The target is the rubrerythrin diiron-binding domain-containing protein from Dehalococcoides.

Target sequence: MTEIIQLMADNETLIGQLYRLYAQRFPAEKAFFLSIASEEDNHHDWIINIARQAAEQNSPLKLKTFTTLAIKAYQNYMLQEMQPEKIKNLNLHQALSISLYIEKSLLEKHFLDVFKNGDPKLENITNSLVAATTEHAKRVQDKLSGITQRD

Starting binder: MTIEEKVAEARRLRAAGEFDRGAPLAKETFEEAKRAIERLIAAGSDSDAAVTEGAHLVKLEFDAFALIALFKEGQRKRNQ

Folding the sequences together gives this model.
């Protein structure tokens, strides 16, 4: 498995862990954050399984060229936001804003497009990842809009 | 002005209620941070220094992203 694919899978796990920290920090929104967190664990597994199936079938992935820098920069950003002092001082609006930024960045930086290689099975899994991330961004945006209306 | 200074100015404008002035600045700053990240990636280094710079630029991109939303909310609430 290439370093980039492992970094992408680790990135999904990290996003899930951030959401679990938000679930602990904001108990009134626990179900909301835990639901998304468990879906991010599924995304990690999908990425690993795509890479494993391609290797088992001698069907090499056509990976889009991008540097490991982009993934590492976003991981370091998330690790900074996961620091206990950052979590402790966070309000819900800020947590939802960070969540929205992360979900939109996955789409806008094309991190999920790496598996577009013409194989219909891999394309379907890639499209499922994009659709799930788009749905996460919508759920977060709707929640964020809901709390700003109550202010 | 650096990206950092533009973020600070946009925060000041938001605190002052200057939503119409601050909104275009936040948008400009977001796009500038995005381009800076793209240039850093294009340079091709993944040294520890480049990763640290990248993480800093990502933070600034987020700050601008959040400010865009806050300016929109300020404009909307002003108009209610």
């Amino acid at each position: 498995m290439t370093e980039i694919i492992q970094l992408m899978a680790d990135n999904e796990t990290l996003i899930g862990q951030l959401y679990r920290l938000y679930a602990q920090r904001f108990p009134a929104e626990k179900a909301f954050f835990l639901s998304i967190a468990s879906e991010e664990d599924n995304h990690h597994d999908w990425i690993i399984n795509i890479a494993r199936q391609a290797a088992e079938q001698n069907s090499p992935l056509k990976l889009k060229t991008f540097t490991t820098l982009a993934i590492k920069a976003y991981q370091n950003y998330m690790l900074q936001e996961m620091q206990p002092e950052k979590i402790k001082n966070l309000n819900l609006h800020q947590a939802l804003s960070i969540s929205l930024y992360i979900e939109k960045s996955l789409l806008e930086k094309h991190f999920l497009d790496v598996f577009k290689n013409g194989d219909p099975k891999l394309e379907n899994i890639t499209n499922s990842l994009v659709a799930a991330t788009t749905e996460h961004a919508k759920r977060v945006q709707d929640k964020l809009s809901g709390i700003t209306q109550r202010d | 002005m650096t990206i950092e200074e533009k973020v600070a100015e946009a925060r000041r404008l938001r605190a002052a209620g200057e939503f119409d002035r601050g909104a275009p600045l936040a948008k400009e700053t977001f796009e500038e941070a995005k381009r800076a990240i793209e240039r850093l990636i294009a340079a091709g280094s993944d040294s520890d220094a480049a990763v640290t710079e990248g993480a800093h630029l990502v933070k600034l991109e987020f700050d601008a992203f959040a400010l865009i939303a806050l300016f929109k909310e300020g404009q909307r609430k002003r108009n209610q």

Every structure and binding outcome here is a computational prediction, and none comes from an experiment.

## Round 1: K77R

We begin with K77R, in the binder's third helix, and computed binding goes down. Lys77 only grazes the target's Asp151, and arginine finds no lasting partner. So faint a contact hardly explains the drop. The starting binder remains our parent sequence, the best so far, on which the next substitution is made.

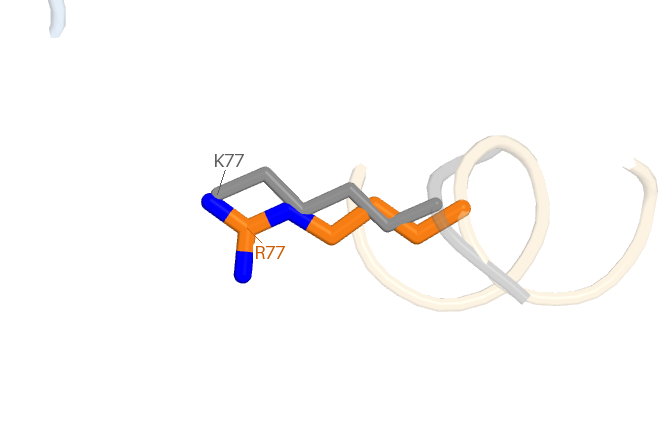
K77R, with the old side chain gray and the new one orange; target residues, otherwise blue, are too distant to appear. Dashes in these pictures mark polar contacts in a single prediction; a bond that most other predictions lack is treated as absent in the text.

## Round 2: E61Q

With E61Q, also in the third helix, the modelled interaction gets much weaker. Glu61 hydrogen-bonds to the target's Tyr74 and Tyr101, rests against Tyr101, and forms a salt bridge with Lys109. Glutamine has a similar shape but no charge, and the binder can no longer be placed reliably, which suggests that the charge matters.

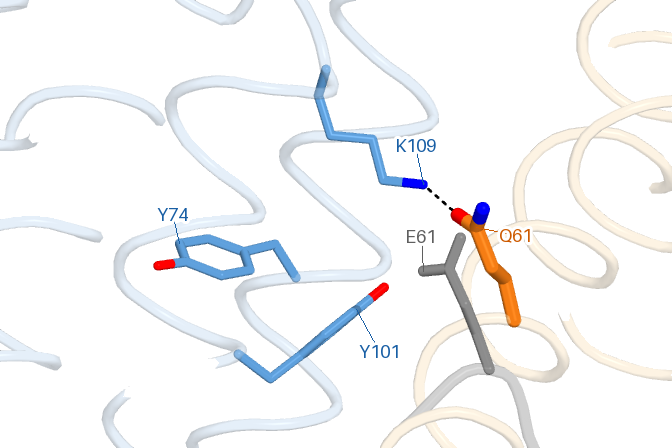
E61Q beside the target's Tyr74, Tyr101 and Lys109.

## Round 3: I41A

In the second helix, I41A makes the design far more likely to bind, by the model. Ile41 sits against the target's Ala70, whereas alanine just brushes Phe66 and Leu69. Meanwhile, the binder's Asp46 gains packing against the target's Lys72, so removing bulk may let the surfaces settle together. This becomes the parent sequence.

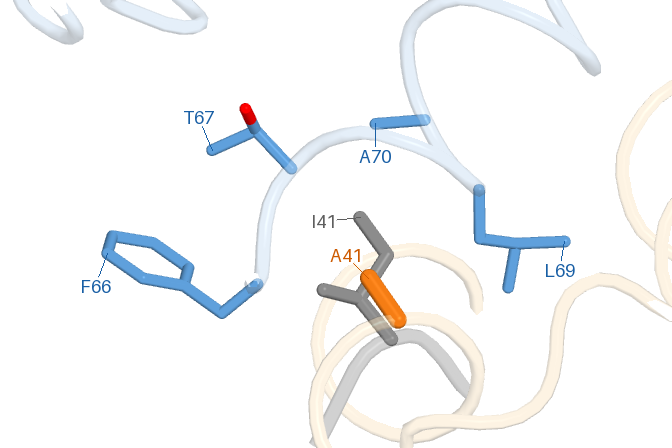
I41A among the target's Phe66, Thr67, Leu69 and Ala70.

## Round 4: E73K

E73K reverses a charge in the third helix, and computed binding holds about level. Either side chain lies against the target's Thr148, although the binder's Lys77 loses touch with the target's Asp151. Charge seems to matter little here, and we keep Glu73.

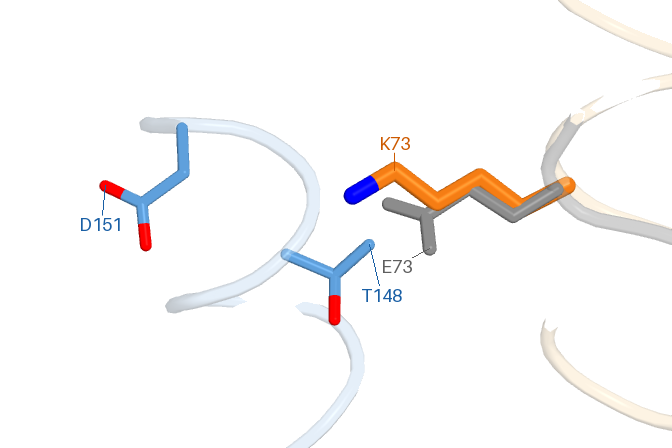
E73K near the target's Thr148 and Asp151.

## Round 5: F65L

Now take F65L, in the same helix: computed binding goes down sharply. Phe65 nestles against the target's Leu100, Tyr101 and Lys104, while leucine leaves the model unsure where the binder sits. Leucine is hydrophobic too, so this patch probably needs the ring's broad, flat surface.

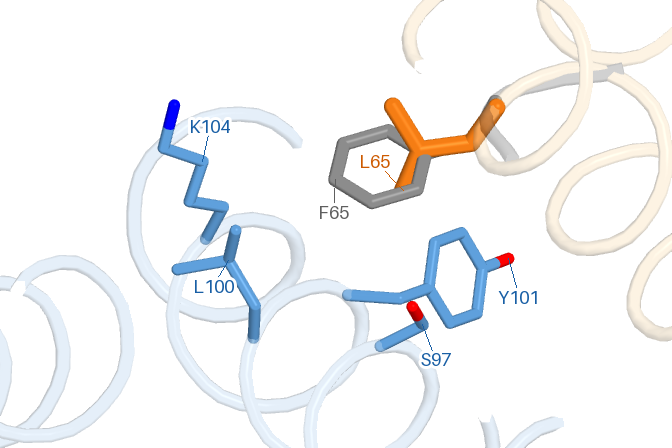
F65L overlaid on the parent's pose, with the target's Ser97, Leu100, Tyr101 and Lys104.

## Round 6: D46W

The loop substitution D46W greatly weakens the modelled interaction. Asp46 touches the target's Leu69 and Lys72 and forms a salt bridge with that lysine, despite the like-charged Glu3 nearby. Tryptophan spreads over the target's Glu3, Thr68, Leu69 and Lys72, but the bridge is gone, as is the binder's Lys77 contact with Asp151. Extra packing apparently cannot replace the charge pair.

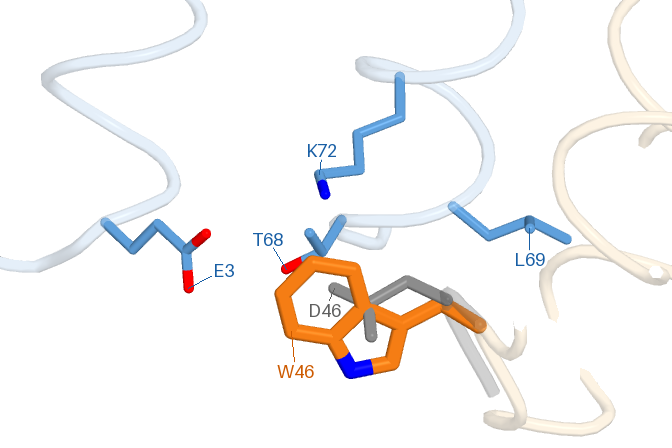
D46W with the target's Glu3, Thr68, Leu69 and Lys72.

## Round 7: E61D

E61D shortens an acidic side chain in the third helix, and the model finds binding less likely. Aspartate keeps its hydrogen bond and packing with the target's Tyr101 but loses Tyr74 and Lys109, presumably for lack of reach. Elsewhere on the binder, Val58 loses its backbone hydrogen bond to Tyr101, and Lys77 its contact with Asp151.

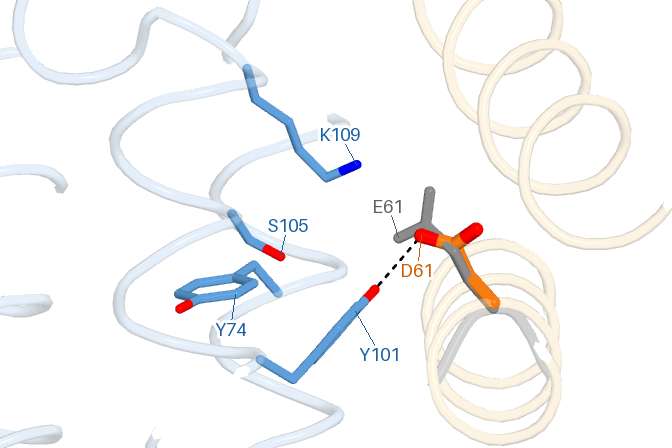
E61D facing the target's Tyr74, Tyr101, Ser105 and Lys109.

## Round 8: G54I

After G54I, in the third helix, computed binding falls steeply. Gly54 only skims the target's Ala73, and with isoleucine no dependable arrangement emerges. There may simply be no room for a branched side chain.

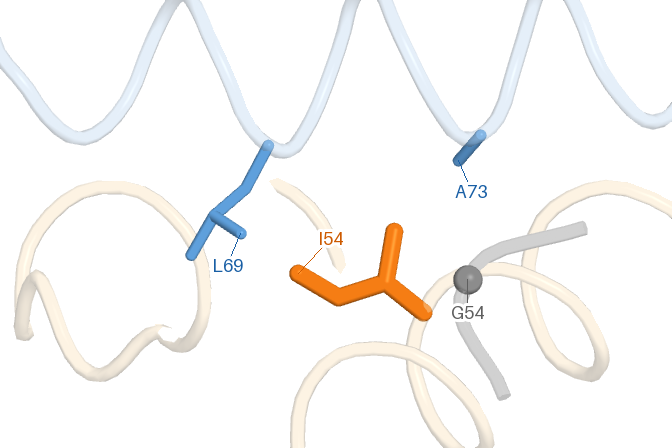
G54I next to the target's Leu69 and Ala73.

## Round 9: S45L

Back in the loop, S45L leaves the modelled interaction far weaker. Ser45 lightly touches the target's Leu69, but leucine holds no consistent contact. The binder shifts, and its Asp46 loses both its packing against the target's Leu69 and Lys72 and its salt bridge. The harm therefore seems to pass through a neighbour.

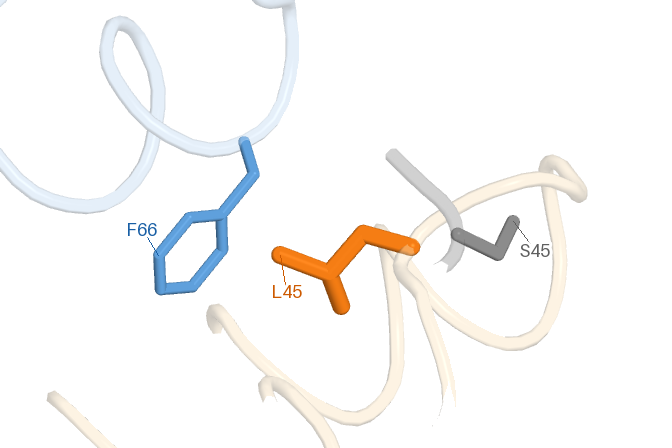
S45L and the target's Phe66, with the parent overlaid on the new pose.

## Round 10: S45W

S45W puts a large ring at the same loop position, and the design is much less likely to bind, by the model. Serine's glancing contact with the target's Leu69 gives way to tryptophan leaning on Phe66, and the binder adopts a different pose. As with leucine, bulk here appears to unseat it.

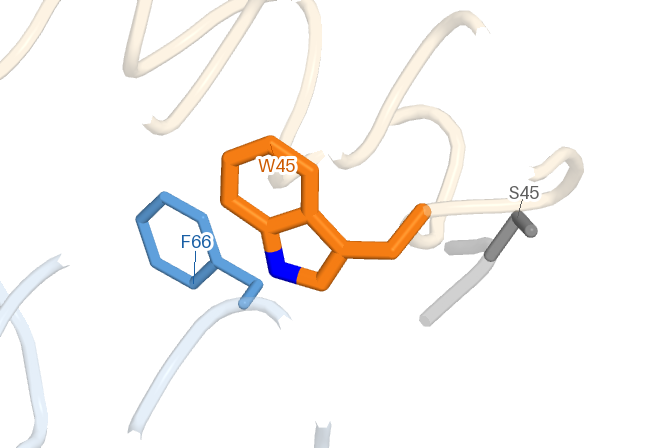
S45W and the target's Phe66, with the parent superimposed on the new pose.

## Round 11: E61Y

We return to the third helix with E61Y, and computed binding goes far down. Glutamate's links to the target's Tyr74, Tyr101 and Lys109 give way to an uncertain placement. Tyrosine can hydrogen-bond, but a neutral, rigid ring is probably a poor stand-in for a flexible acid.

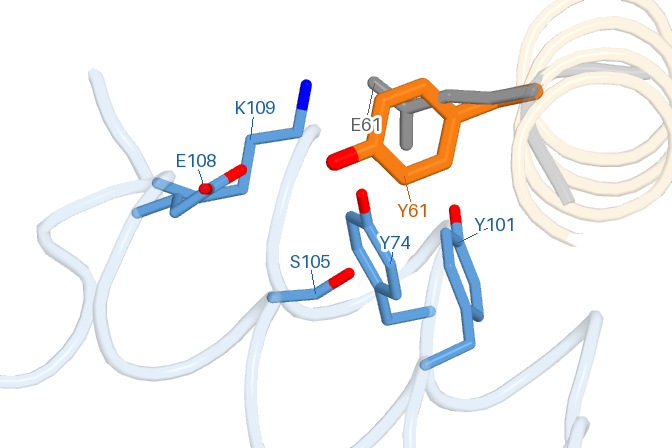
E61Y on the parent's pose, with the target's Tyr74, Tyr101, Ser105, Glu108 and Lys109.

## Round 12: E61W

With E61W, the modelled interaction again weakens severely, and no convincing complex forms. Tryptophan cannot reproduce glutamate's salt bridge to the target's Lys109, and it may also crowd Tyr74 and Tyr101.

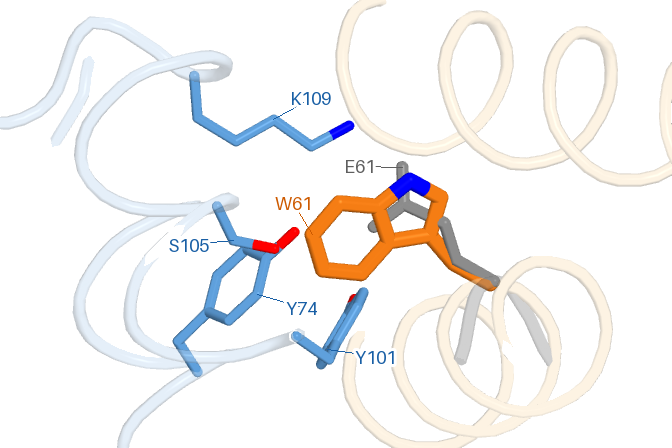
E61W on the parent's pose, near the target's Tyr74, Tyr101, Ser105 and Lys109.

## Round 13: A41L

A41L, in the second helix, brings a large drop in computed binding. Where alanine grazes the target's Phe66 and Leu69, leucine presses on Phe66. The binder's Asp46 then loses its hold on the target's Leu69 and Lys72, salt bridge included. Leucine and isoleucine both fare far worse than alanine, which points to a tight space.

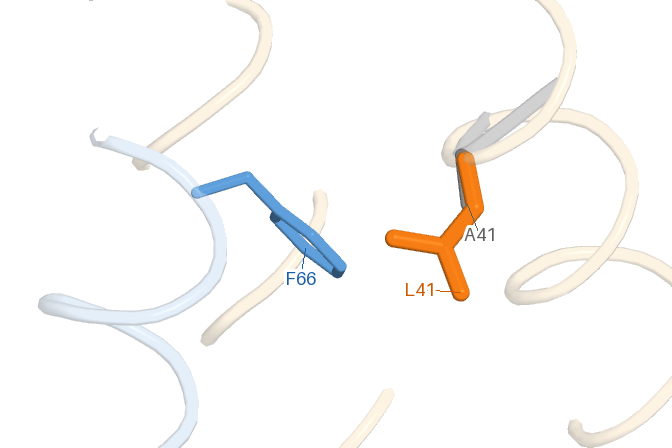
A41L beside the target's Phe66, with the parent laid onto the new pose.

## Round 14: E73R

E73R, in the third helix, leaves the modelled interaction essentially unchanged. Arginine keeps glutamate's contact with the target's Thr148, adds a hydrogen bond to its backbone, and meets Asp151 in a salt bridge. The contacts alone don't explain why this brings no gain. Glu73 stays.

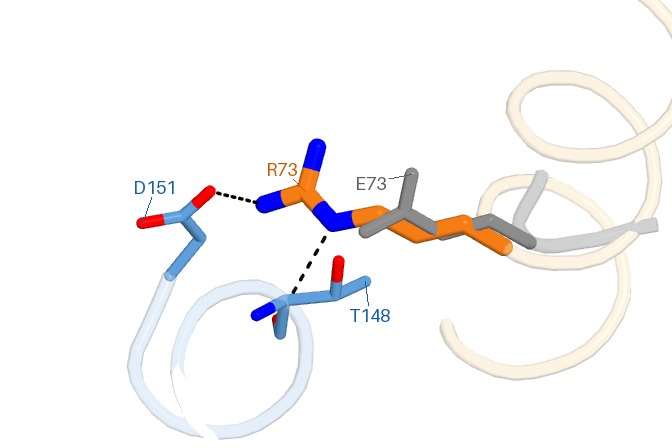
E73R with the target's Thr148 and Asp151.

## Round 15: A69L

With A69L, in the binder's third helix, computed binding goes up. Alanine has no stable contact, while leucine reaches the target's Ser97 and Leu100. It plausibly extends the hydrophobic face formed by the binder's Phe62 and Phe65. The parent sequence now carries both I41A and A69L.

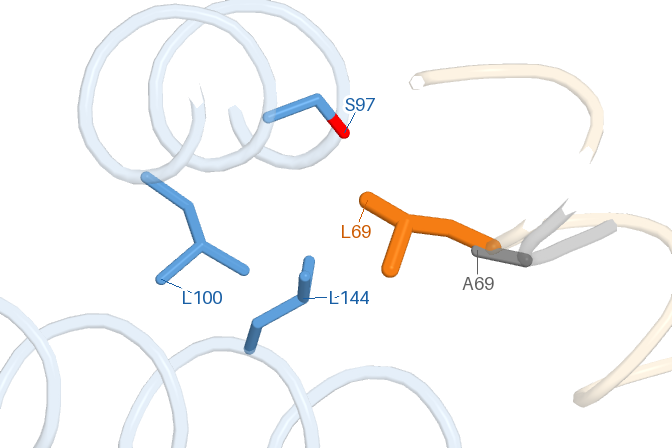
A69L near the target's Ser97, Leu100 and Leu144.

## Round 16: E61F

On this parent sequence, E61F makes binding far less likely, by the model. Phenylalanine offers neither glutamate's hydrogen bonds to the target's Tyr74 and Tyr101 nor a charge for Lys109. That is probably why the binder finds no well-defined position.

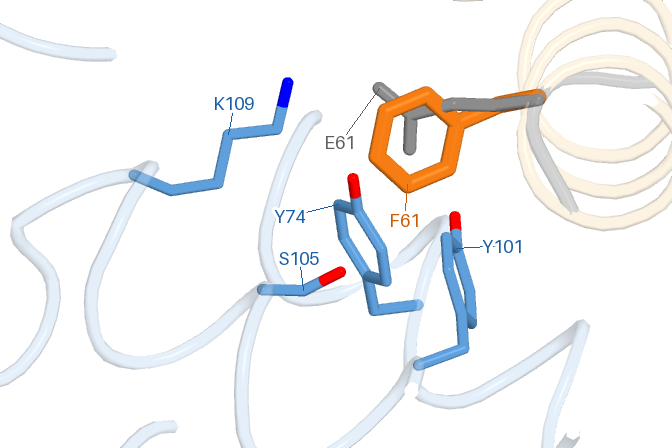
E61F on the parent's pose, with the target's Tyr74, Tyr101, Ser105 and Lys109.

## What the predictions favor

The best design in the series carries I41A and A69L. Its modelled interaction is far stronger than the starting binder's, and its interface is predicted with confidence.

Final binder: MTIEEKVAEARRLRAAGEFDRGAPLAKETFEEAKRAIERLAAAGSDSDAAVTEGAHLVKLEFDAFALILLFKEGQRKRNQ

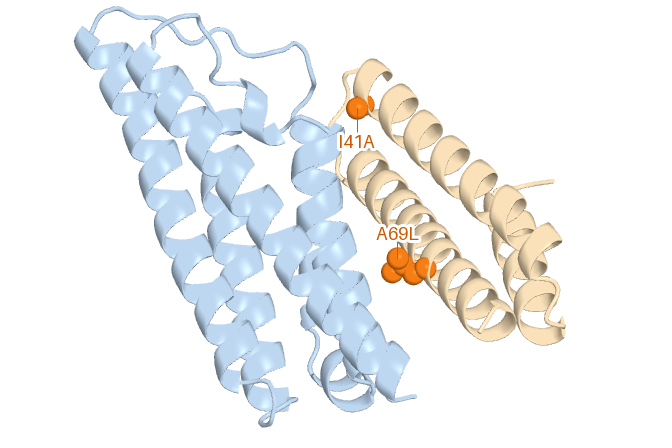
The final complex, with the target pale blue, the binder pale orange, and the substituted Ala41 and Leu69 side chains as orange spheres.

So what does this target want? The predictions favor a hydrophobic face on the binder's third helix, where Val58, Phe62, Phe65 and Leu69 cover the target's surface around Tyr77, Ser97, Leu100 and Tyr101. Phenylalanine is preferred to leucine at binder position 65, and leucine to alanine at 69. Val58 and Phe62 are never varied, so their case rests on contacts alone.

The model also favors acids on the binder opposite the target's lysines. Glu61 seems to need both its charge and its length to join Tyr74, Tyr101 and Lys109, and Asp46 pairs with Lys72. Binder position 73, by contrast, accepts either charge.

Finally, the predictions favor small side chains at binder positions 41, 45 and 54: alanine, serine and glycine. They argue against adding bulk there, and against trading the salt bridge at 46 or 61 for a larger side chain, even one that touches more of the target.